Scientist: What surface does this minibinder cover on its target, the ribonuclease P protein component from Betaproteobacteria? Here are the sequences.

Target: MIVSSLTRLTNADDFSSVFILRKRFSGEFINIFRKPNQLEYNRFGLIVGKKINKKAVARNYMKRVIRDVLRQFDNSSKLDIIIQVKKNFHKKDYPLVKKDIHSFIKTHAK

Starting binder: SRAAQRLMMETLVALKENIFDVDFMLKILRLWREKYPNSEAYRRMVRAAEGYVKADIDDPEALLREVRRILEEDRRRQ

Folding the sequences together gives this model.
Amino acid sequence: MIVSSLTRLTNADDFSSVFILRKRFSGEFINIFRKPNQLEYNRFGLIVGKKINKKAVARNYMKRVIRDVLRQFDNSSKLDIIIQVKKNFHKKDYPLVKKDIHSFIKTHAK
Amino acid sequence: SRAAQRLMMETLVALKENIFDVDFMLKILRLWREKYPNSEAYRRMVRAAEGYVKADIDDPEALLREVRRILEEDRRRQ
């Protein structure tokens, strides 16, 4: 069992630095902000605001979906990545959320 | 330090510009308070943001103005 292949962004400086570059990819359900890092792997931050869904259970569900999708892609791009949900989504929307993330990976995996 | 405070302020401005809410601004402010646990300024900023969240006031621009006020007051005491 793979417990986790995802490393979290955890400190204020690194998290802030991604936003300052203002390099945003916009999909239907998510925005993705990214910055090259000095590491051998990607780091991820996930954001679901109360504006998207007031229920904590639903927000945690959306974060879990995004983590599941991220685990399916190669972790070699050396990016610090922040994913913001901008539109509420449910189980039926999974293929579209995956498409948003896949579109980002295709554009920035070069 | 001034560099750290500038980075925090620029982050909050970028968040406001990208349609983030006060809940997320609070999360960022908490990360800065964790990094600088002895800073009265960051504690006050976190308390201000917590007030907005508790009152269900989603006004990022107003919170940002209050954070700037706290930071400016802190600099005068330095």
């Amino acid at each position: 069992m793979i417990v986790s292949s995802l490393t979290r962004l955890t400190n204020a400086d690194d998290f802030s630095s991604v936003f300052i570059l203002r390099k945003r990819f916009s999909g239907e359900f998510i925005n993705i902000f990214r910055k090259p890092n000095q590491l051998e792997y990607n780091r991820f931050g996930l954001i679901v605001g109360k504006k998207i869904n007031k229920k904590a259970v639903a927000r945690n569900y959306m974060k879990r979906v995004i983590r599941d999708v991220l685990r399916q892609f190669d972790n070699s791009s050396k990016l610090d990545i922040i994913i913001q949900v901008k539109k509420n989504f449910h189980k039926k929307d999974y293929p579209l959320v995956k498409k948003d993330i896949h579109s980002f990976i295709k554009t920035h995996a070069k | 330090s001034r560099a750290a405070q500038r980075l925090m302020m620029e982050t909050l401005v970028a968040l406001k510009e990208n349609i983030f809410d006060v809940d997320f601004m609070l999360k960022i402010l908490r990360l800065w308070r964790e990094k600088y646990p002895n800073s009265e300024a960051y504690r006050r900023m976190v308390r201000a943001a917590e007030g907005y969240v508790k009152a269900d006031i989603d006004d990022p621009e107003a919170l940002l103005r209050e954070v700037r006020r706290i930071l400016e007051e802190d600099r005068r005491r330095q």

Colleague: It covers a hydrophobic patch formed by target F15, F19 and I20 on a helix and F33 and I47 on strands, bordered by charged residues including D13, R22, R24, K50 and K51. The binder meets it mainly with helix 1, helix 2 and the loop between them. All the complexes are computer models, so each binding outcome is a prediction, not a measurement.

Scientist: How does M9Y+W32Y fare? Binder M9, in helix 1, has no stable target contact, while W32, in helix 2, rests against target A12 and hydrogen bonds to S16.

Colleague: Computed binding is about the same, so the starting binder remains our baseline, the best design so far. Y9 makes no stable contact either. Y32 keeps both interactions and adds a hydrogen bond to target D13, while binder F24 loses contact with target F19. The gain and loss may offset each other.

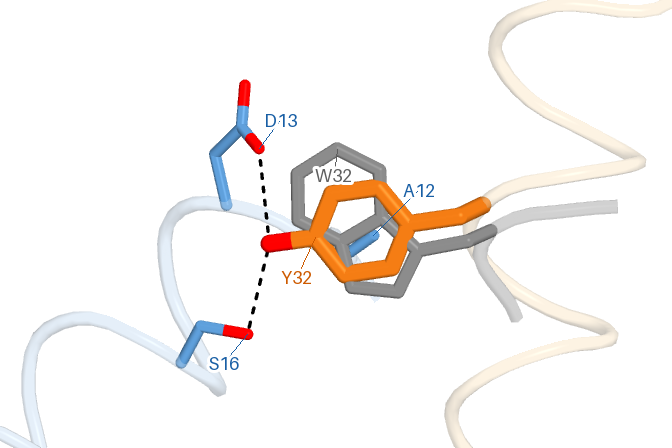
W32Y beside target A12, D13 and S16, with the old side chain gray, the new one orange and target residues blue. Throughout, dashed lines are the polar contacts of just the one model drawn; the text follows the consensus of the predictions, so the two can differ.

Scientist: What about K27R? This helix 2 lysine sits near another positive charge, target K63.

Colleague: It scores below the baseline, and the model cannot place the binder reliably. Arginine keeps the positive charge on a larger group, so it probably does nothing to relieve the repulsion.

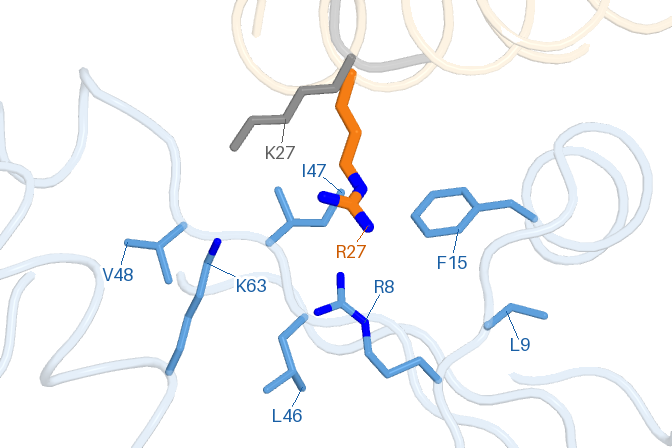
K27R amid target residues including F15, I47 and K63.

Scientist: Next door, binder I28 lies against target F15. What does I28M do?

Colleague: Computed binding goes up sharply, and this becomes the baseline. M28 touches target A12 as well as F15, although binder W32 loses its hydrogen bond to target S16. The longer, unbranched methionine may settle more easily against this nonpolar face of the target helix.

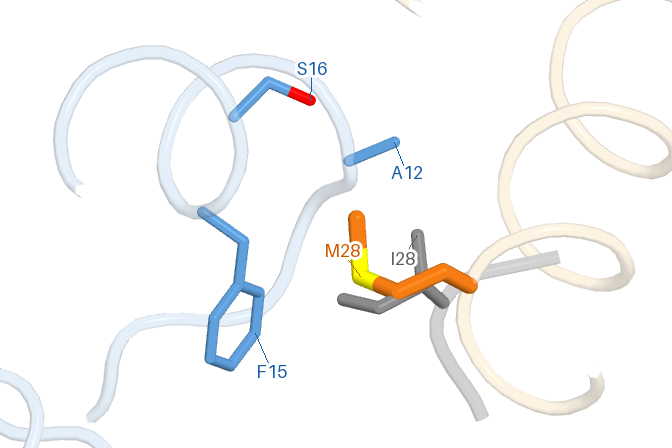
I28M with target A12, F15 and S16.

Scientist: In helix 1, binder A14 touches target F19. What happens with A14I?

Colleague: The design is predicted to bind much more tightly, so A14I joins I28M in the baseline. I14 reaches target F19, I20 and R22, probably filling space that a methyl group leaves open. Relative to the previous baseline, binder E10 also gains contact with target I20, binder F24 with target F15, and binder L31 with target N11, while binder D21 leaves target K51.

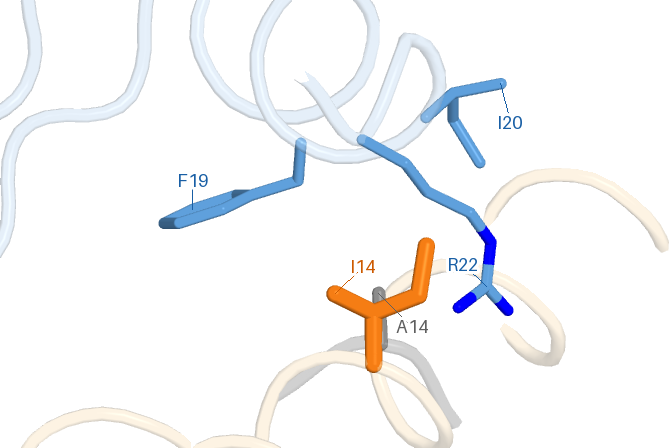
A14I with target F19, I20 and R22.

Scientist: And Q5A+M25F? Neither binder Q5 in helix 1 nor M25 in helix 2 touches the target consistently.

Colleague: The predicted effect is positive, and both changes carry forward. Neither new residue makes a stable target contact, but binder D21 now lies against target G49 and K51. An indirect effect on the binder's shape is possible, though the contacts do not reveal which change matters.

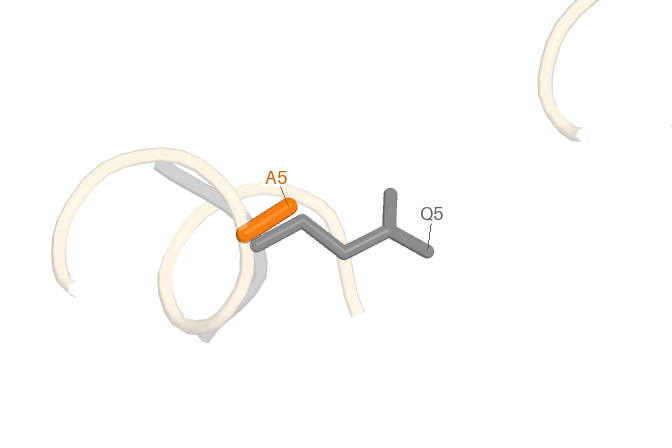
Q5A, with no target residue near enough to draw.

Scientist: Binder F24, in helix 2, sits against target F15, F19 and I47. How does F24S compare?

Colleague: It scores far below the baseline. S24 only grazes target I47 and G49, so the likely cost is lost hydrophobic packing. Elsewhere, binder K27 approaches the like charge of target K63, binder L31 leaves target N11, and binder D58 loses its salt bridge to target K51. A new bridge from binder D56 to target K54 does not appear to compensate.

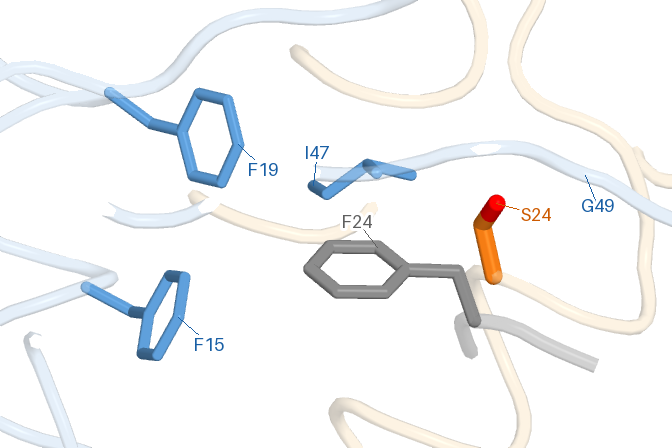
F24S with target F15, F19, I47 and G49.

Scientist: What about F20L? In the binder's loop, F20 nestles among target F19, F33, I47 and Q84.

Colleague: Computed binding goes down steeply, and no dependable arrangement of the complex emerges. Leucine is also hydrophobic, which suggests that this partly aromatic site favors the size and flat face of the ring.

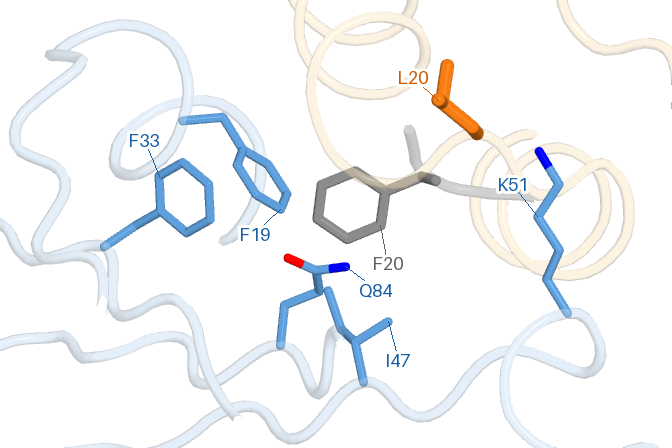
F20L with target F19, F33, I47, K51 and Q84.

Scientist: Take F24I+D58L. Binder F24 covers target F15, F19 and I47, and binder D58, in a later loop, forms a salt bridge with target K51.

Colleague: That design is predicted to bind much more weakly, with its position on the target uncertain. It gives up both an aromatic ring and a charge pair. Either loss could matter, and their shares cannot be separated.

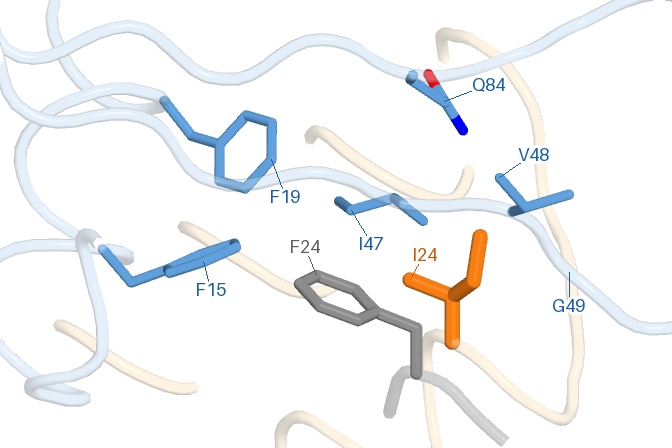
F24I among target residues including F15, F19 and I47.

Scientist: Binder I14 contacts target F19, I20 and R22. What is the effect of I14L?

Colleague: The predicted effect is strongly negative. L14 touches the same target residues, so the contacts do not explain the drop. Isoleucine branches closer to the backbone than leucine, and that shape may fit here more closely.

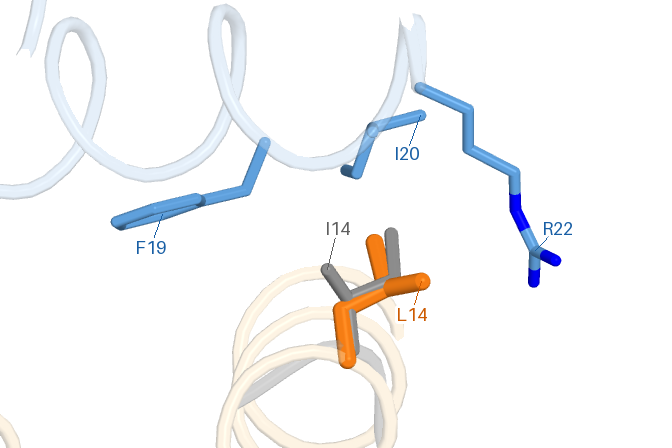
I14L with target F19, I20 and R22.

Scientist: In the loop, binder I19 makes a backbone hydrogen bond to target K51. How does I19G do?

Colleague: It scores far below the baseline. G19 only brushes target G49, K50 and K51, and the binder shifts. In helix 1, L7 trades target S16 for L21, M8 picks up target A12 and D13, E10 leaves target I20, and I14 leaves target R22. Glycine may make the loop too flexible to hold its backbone in place.

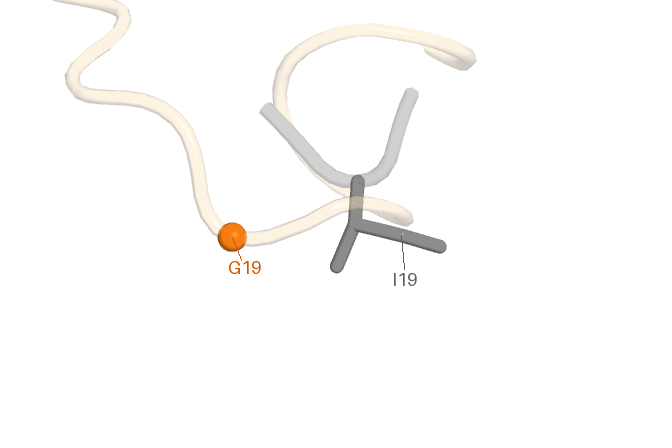
I19G, with the old binder overlaid on the new pose and no target residue near enough to draw.

Scientist: What happens with D23T? Binder D23, early in helix 2, lies against target K50 and forms a salt bridge with it.

Colleague: Computed binding goes down a long way, and the model gives no trustworthy placement. Neutral threonine cannot form that salt bridge, which is a plausible cause on such a positively charged rim.

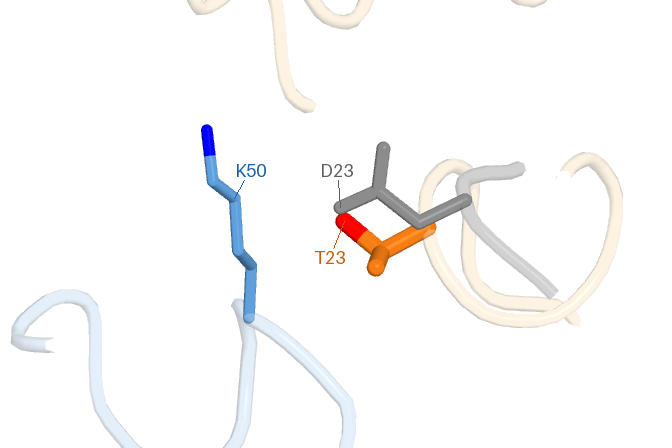
D23T beside target K50.

Scientist: Consider F24M+L31I, both in helix 2. Binder F24 meets target F15, F19 and I47, while binder L31 meets target N11, A12 and F15.

Colleague: The pair is predicted to bind far more weakly. M24 retains only target I47, and I31 only target A12. Packing is also lost between binder D21 and target G49, binder W32 and target A12, and binder K35 and target D13. Poorer coverage of the target's phenylalanines probably contributes, though neither change can be singled out.

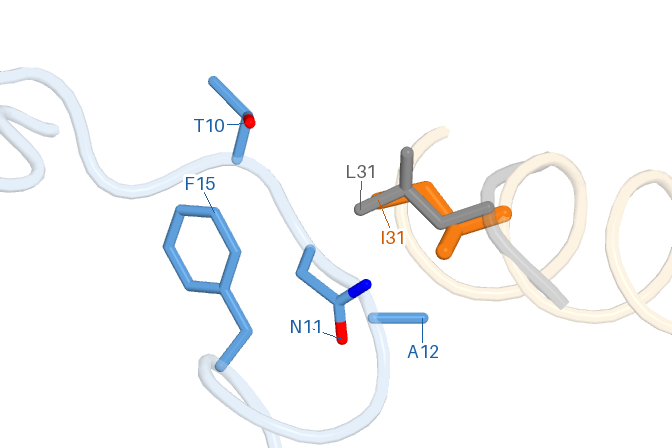
L31I with target T10, N11, A12 and F15.

Scientist: And I14L+F24W? Binder I14 touches target F19, I20 and R22, and binder F24 touches target F15, F19 and I47.

Colleague: It scores far below the baseline, without a reliable bound structure. Tryptophan might be too bulky, but I14L alone already brings a large predicted loss, so this says little about F24W itself.

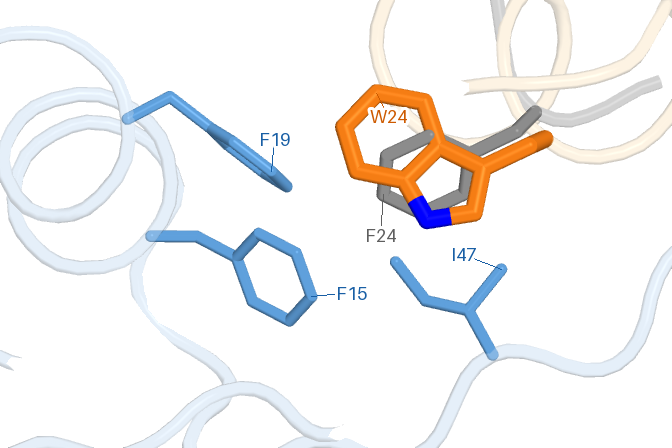
F24W with target F15, F19 and I47.

Scientist: In the loop, binder D21 rests on target G49 and K51 and hydrogen bonds to the backbone of K50. What does D21E do?

Colleague: The predicted effect is large and negative, and where the binder sits is unclear. The charge is unchanged, so reach is the likelier issue. Glutamate's extra carbon may carry the carboxylate past the position needed for that hydrogen bond.

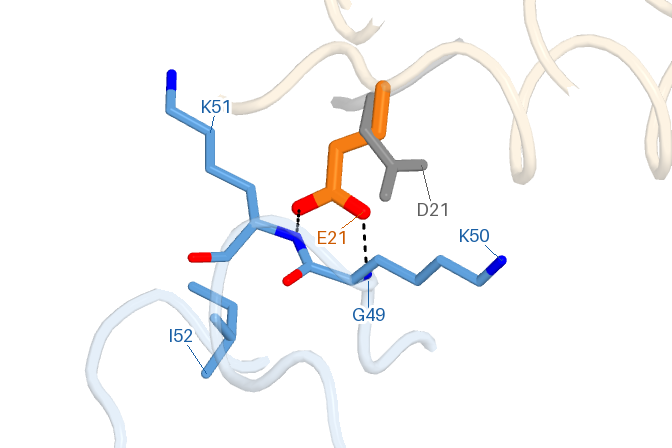
D21E with target G49, K50, K51 and I52.

Scientist: How about I14R, replacing the binder isoleucine that lies against target F19, I20 and R22?

Colleague: Computed binding goes down sharply, and the complex is too uncertain to read new contacts from. Arginine would bring a charge to a largely hydrophobic spot and might also repel target R22.

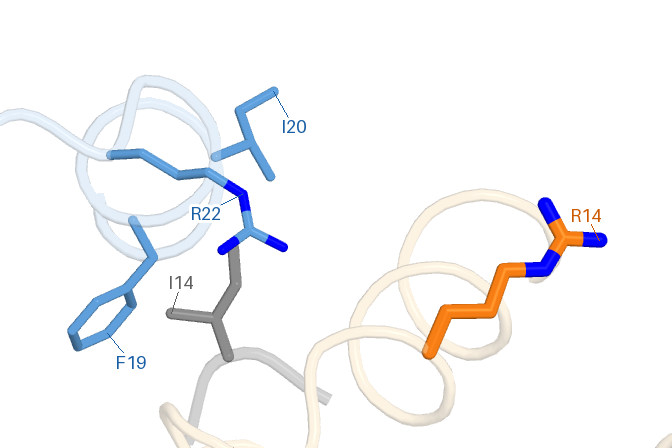
I14R overlaid on the earlier design's pose, with target F19, I20 and R22.

Scientist: Binder L15, in helix 1, also leans on target F19. How does L15A compare?

Colleague: It is predicted to bind much more weakly. A15 has no stable target contact, probably because it is too short to reach target F19. Binder K27 gains contact with target I47, but binder D21 loses target G49 and binder L31 loses target N11.

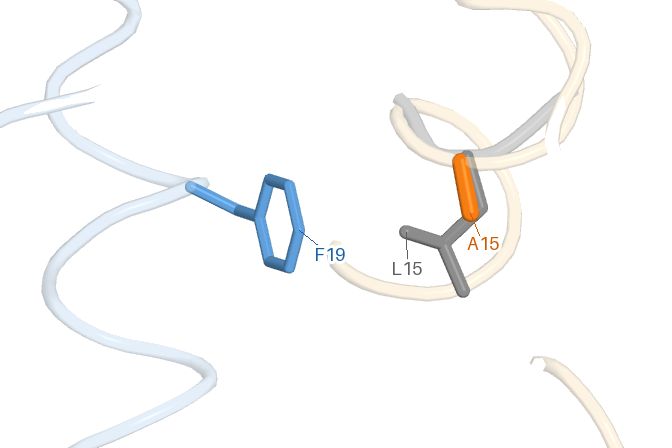
L15A beside target F19.

Scientist: What about I19V, at the binder loop residue with the backbone hydrogen bond to target K51?

Colleague: It scores far below the baseline, and no convincing placement emerges. A backbone contact does not explain why a side chain one carbon smaller matters so much. Together with I19G, this suggests that isoleucine's full bulk may support the loop's shape.

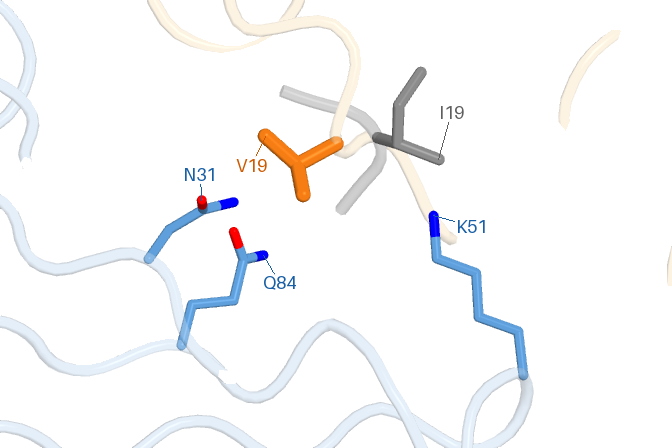
I19V with target N31, K51 and Q84.

Scientist: Which design comes out best overall?

Colleague: The one carrying Q5A+A14I+M25F+I28M. It is predicted to bind much more tightly than the starting binder, and its interface is modeled with confidence.

Final binder: SRAAARLMMETLVILKENIFDVDFFLKMLRLWREKYPNSEAYRRMVRAAEGYVKADIDDPEALLREVRRILEEDRRRQ

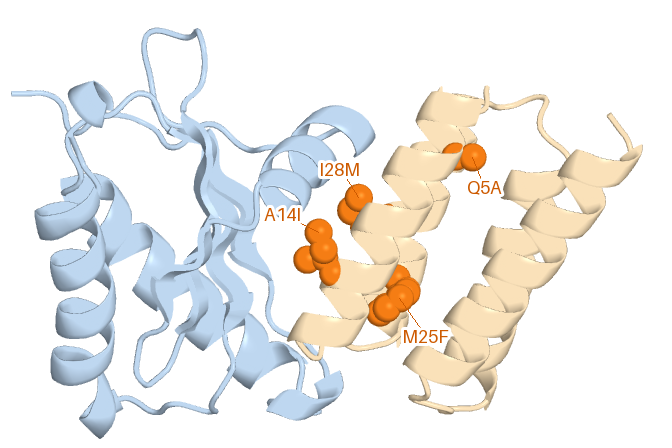
The final complex, with the target pale blue, the binder pale orange and side chains that differ from the start as orange spheres.

Scientist: So what does this target want from a binder?

Colleague: The predictions favor closely fitted hydrophobic side chains over target F15, F19, I20, F33 and I47. On the binder, that means phenylalanine at 20 and 24, isoleucine at 14, leucine at 15 and methionine at 28. Away from the interface, binder A5 and F25 are favored as a pair.

Beside target K50 and K51, the predictions favor binder isoleucine at 19 and aspartate at 21 and 23. The best model also has salt bridges from binder E17, K35 and D58 to target R22, D13 and K51, respectively, though their individual value is unknown.

They argue against shrinking the binder's central hydrophobic residues, putting arginine at 14 or 27, or removing the charge at 23. Even I14L, I19V and D21E greatly lower computed binding, so side-chain shape and length appear to matter here along with hydrophobicity and charge.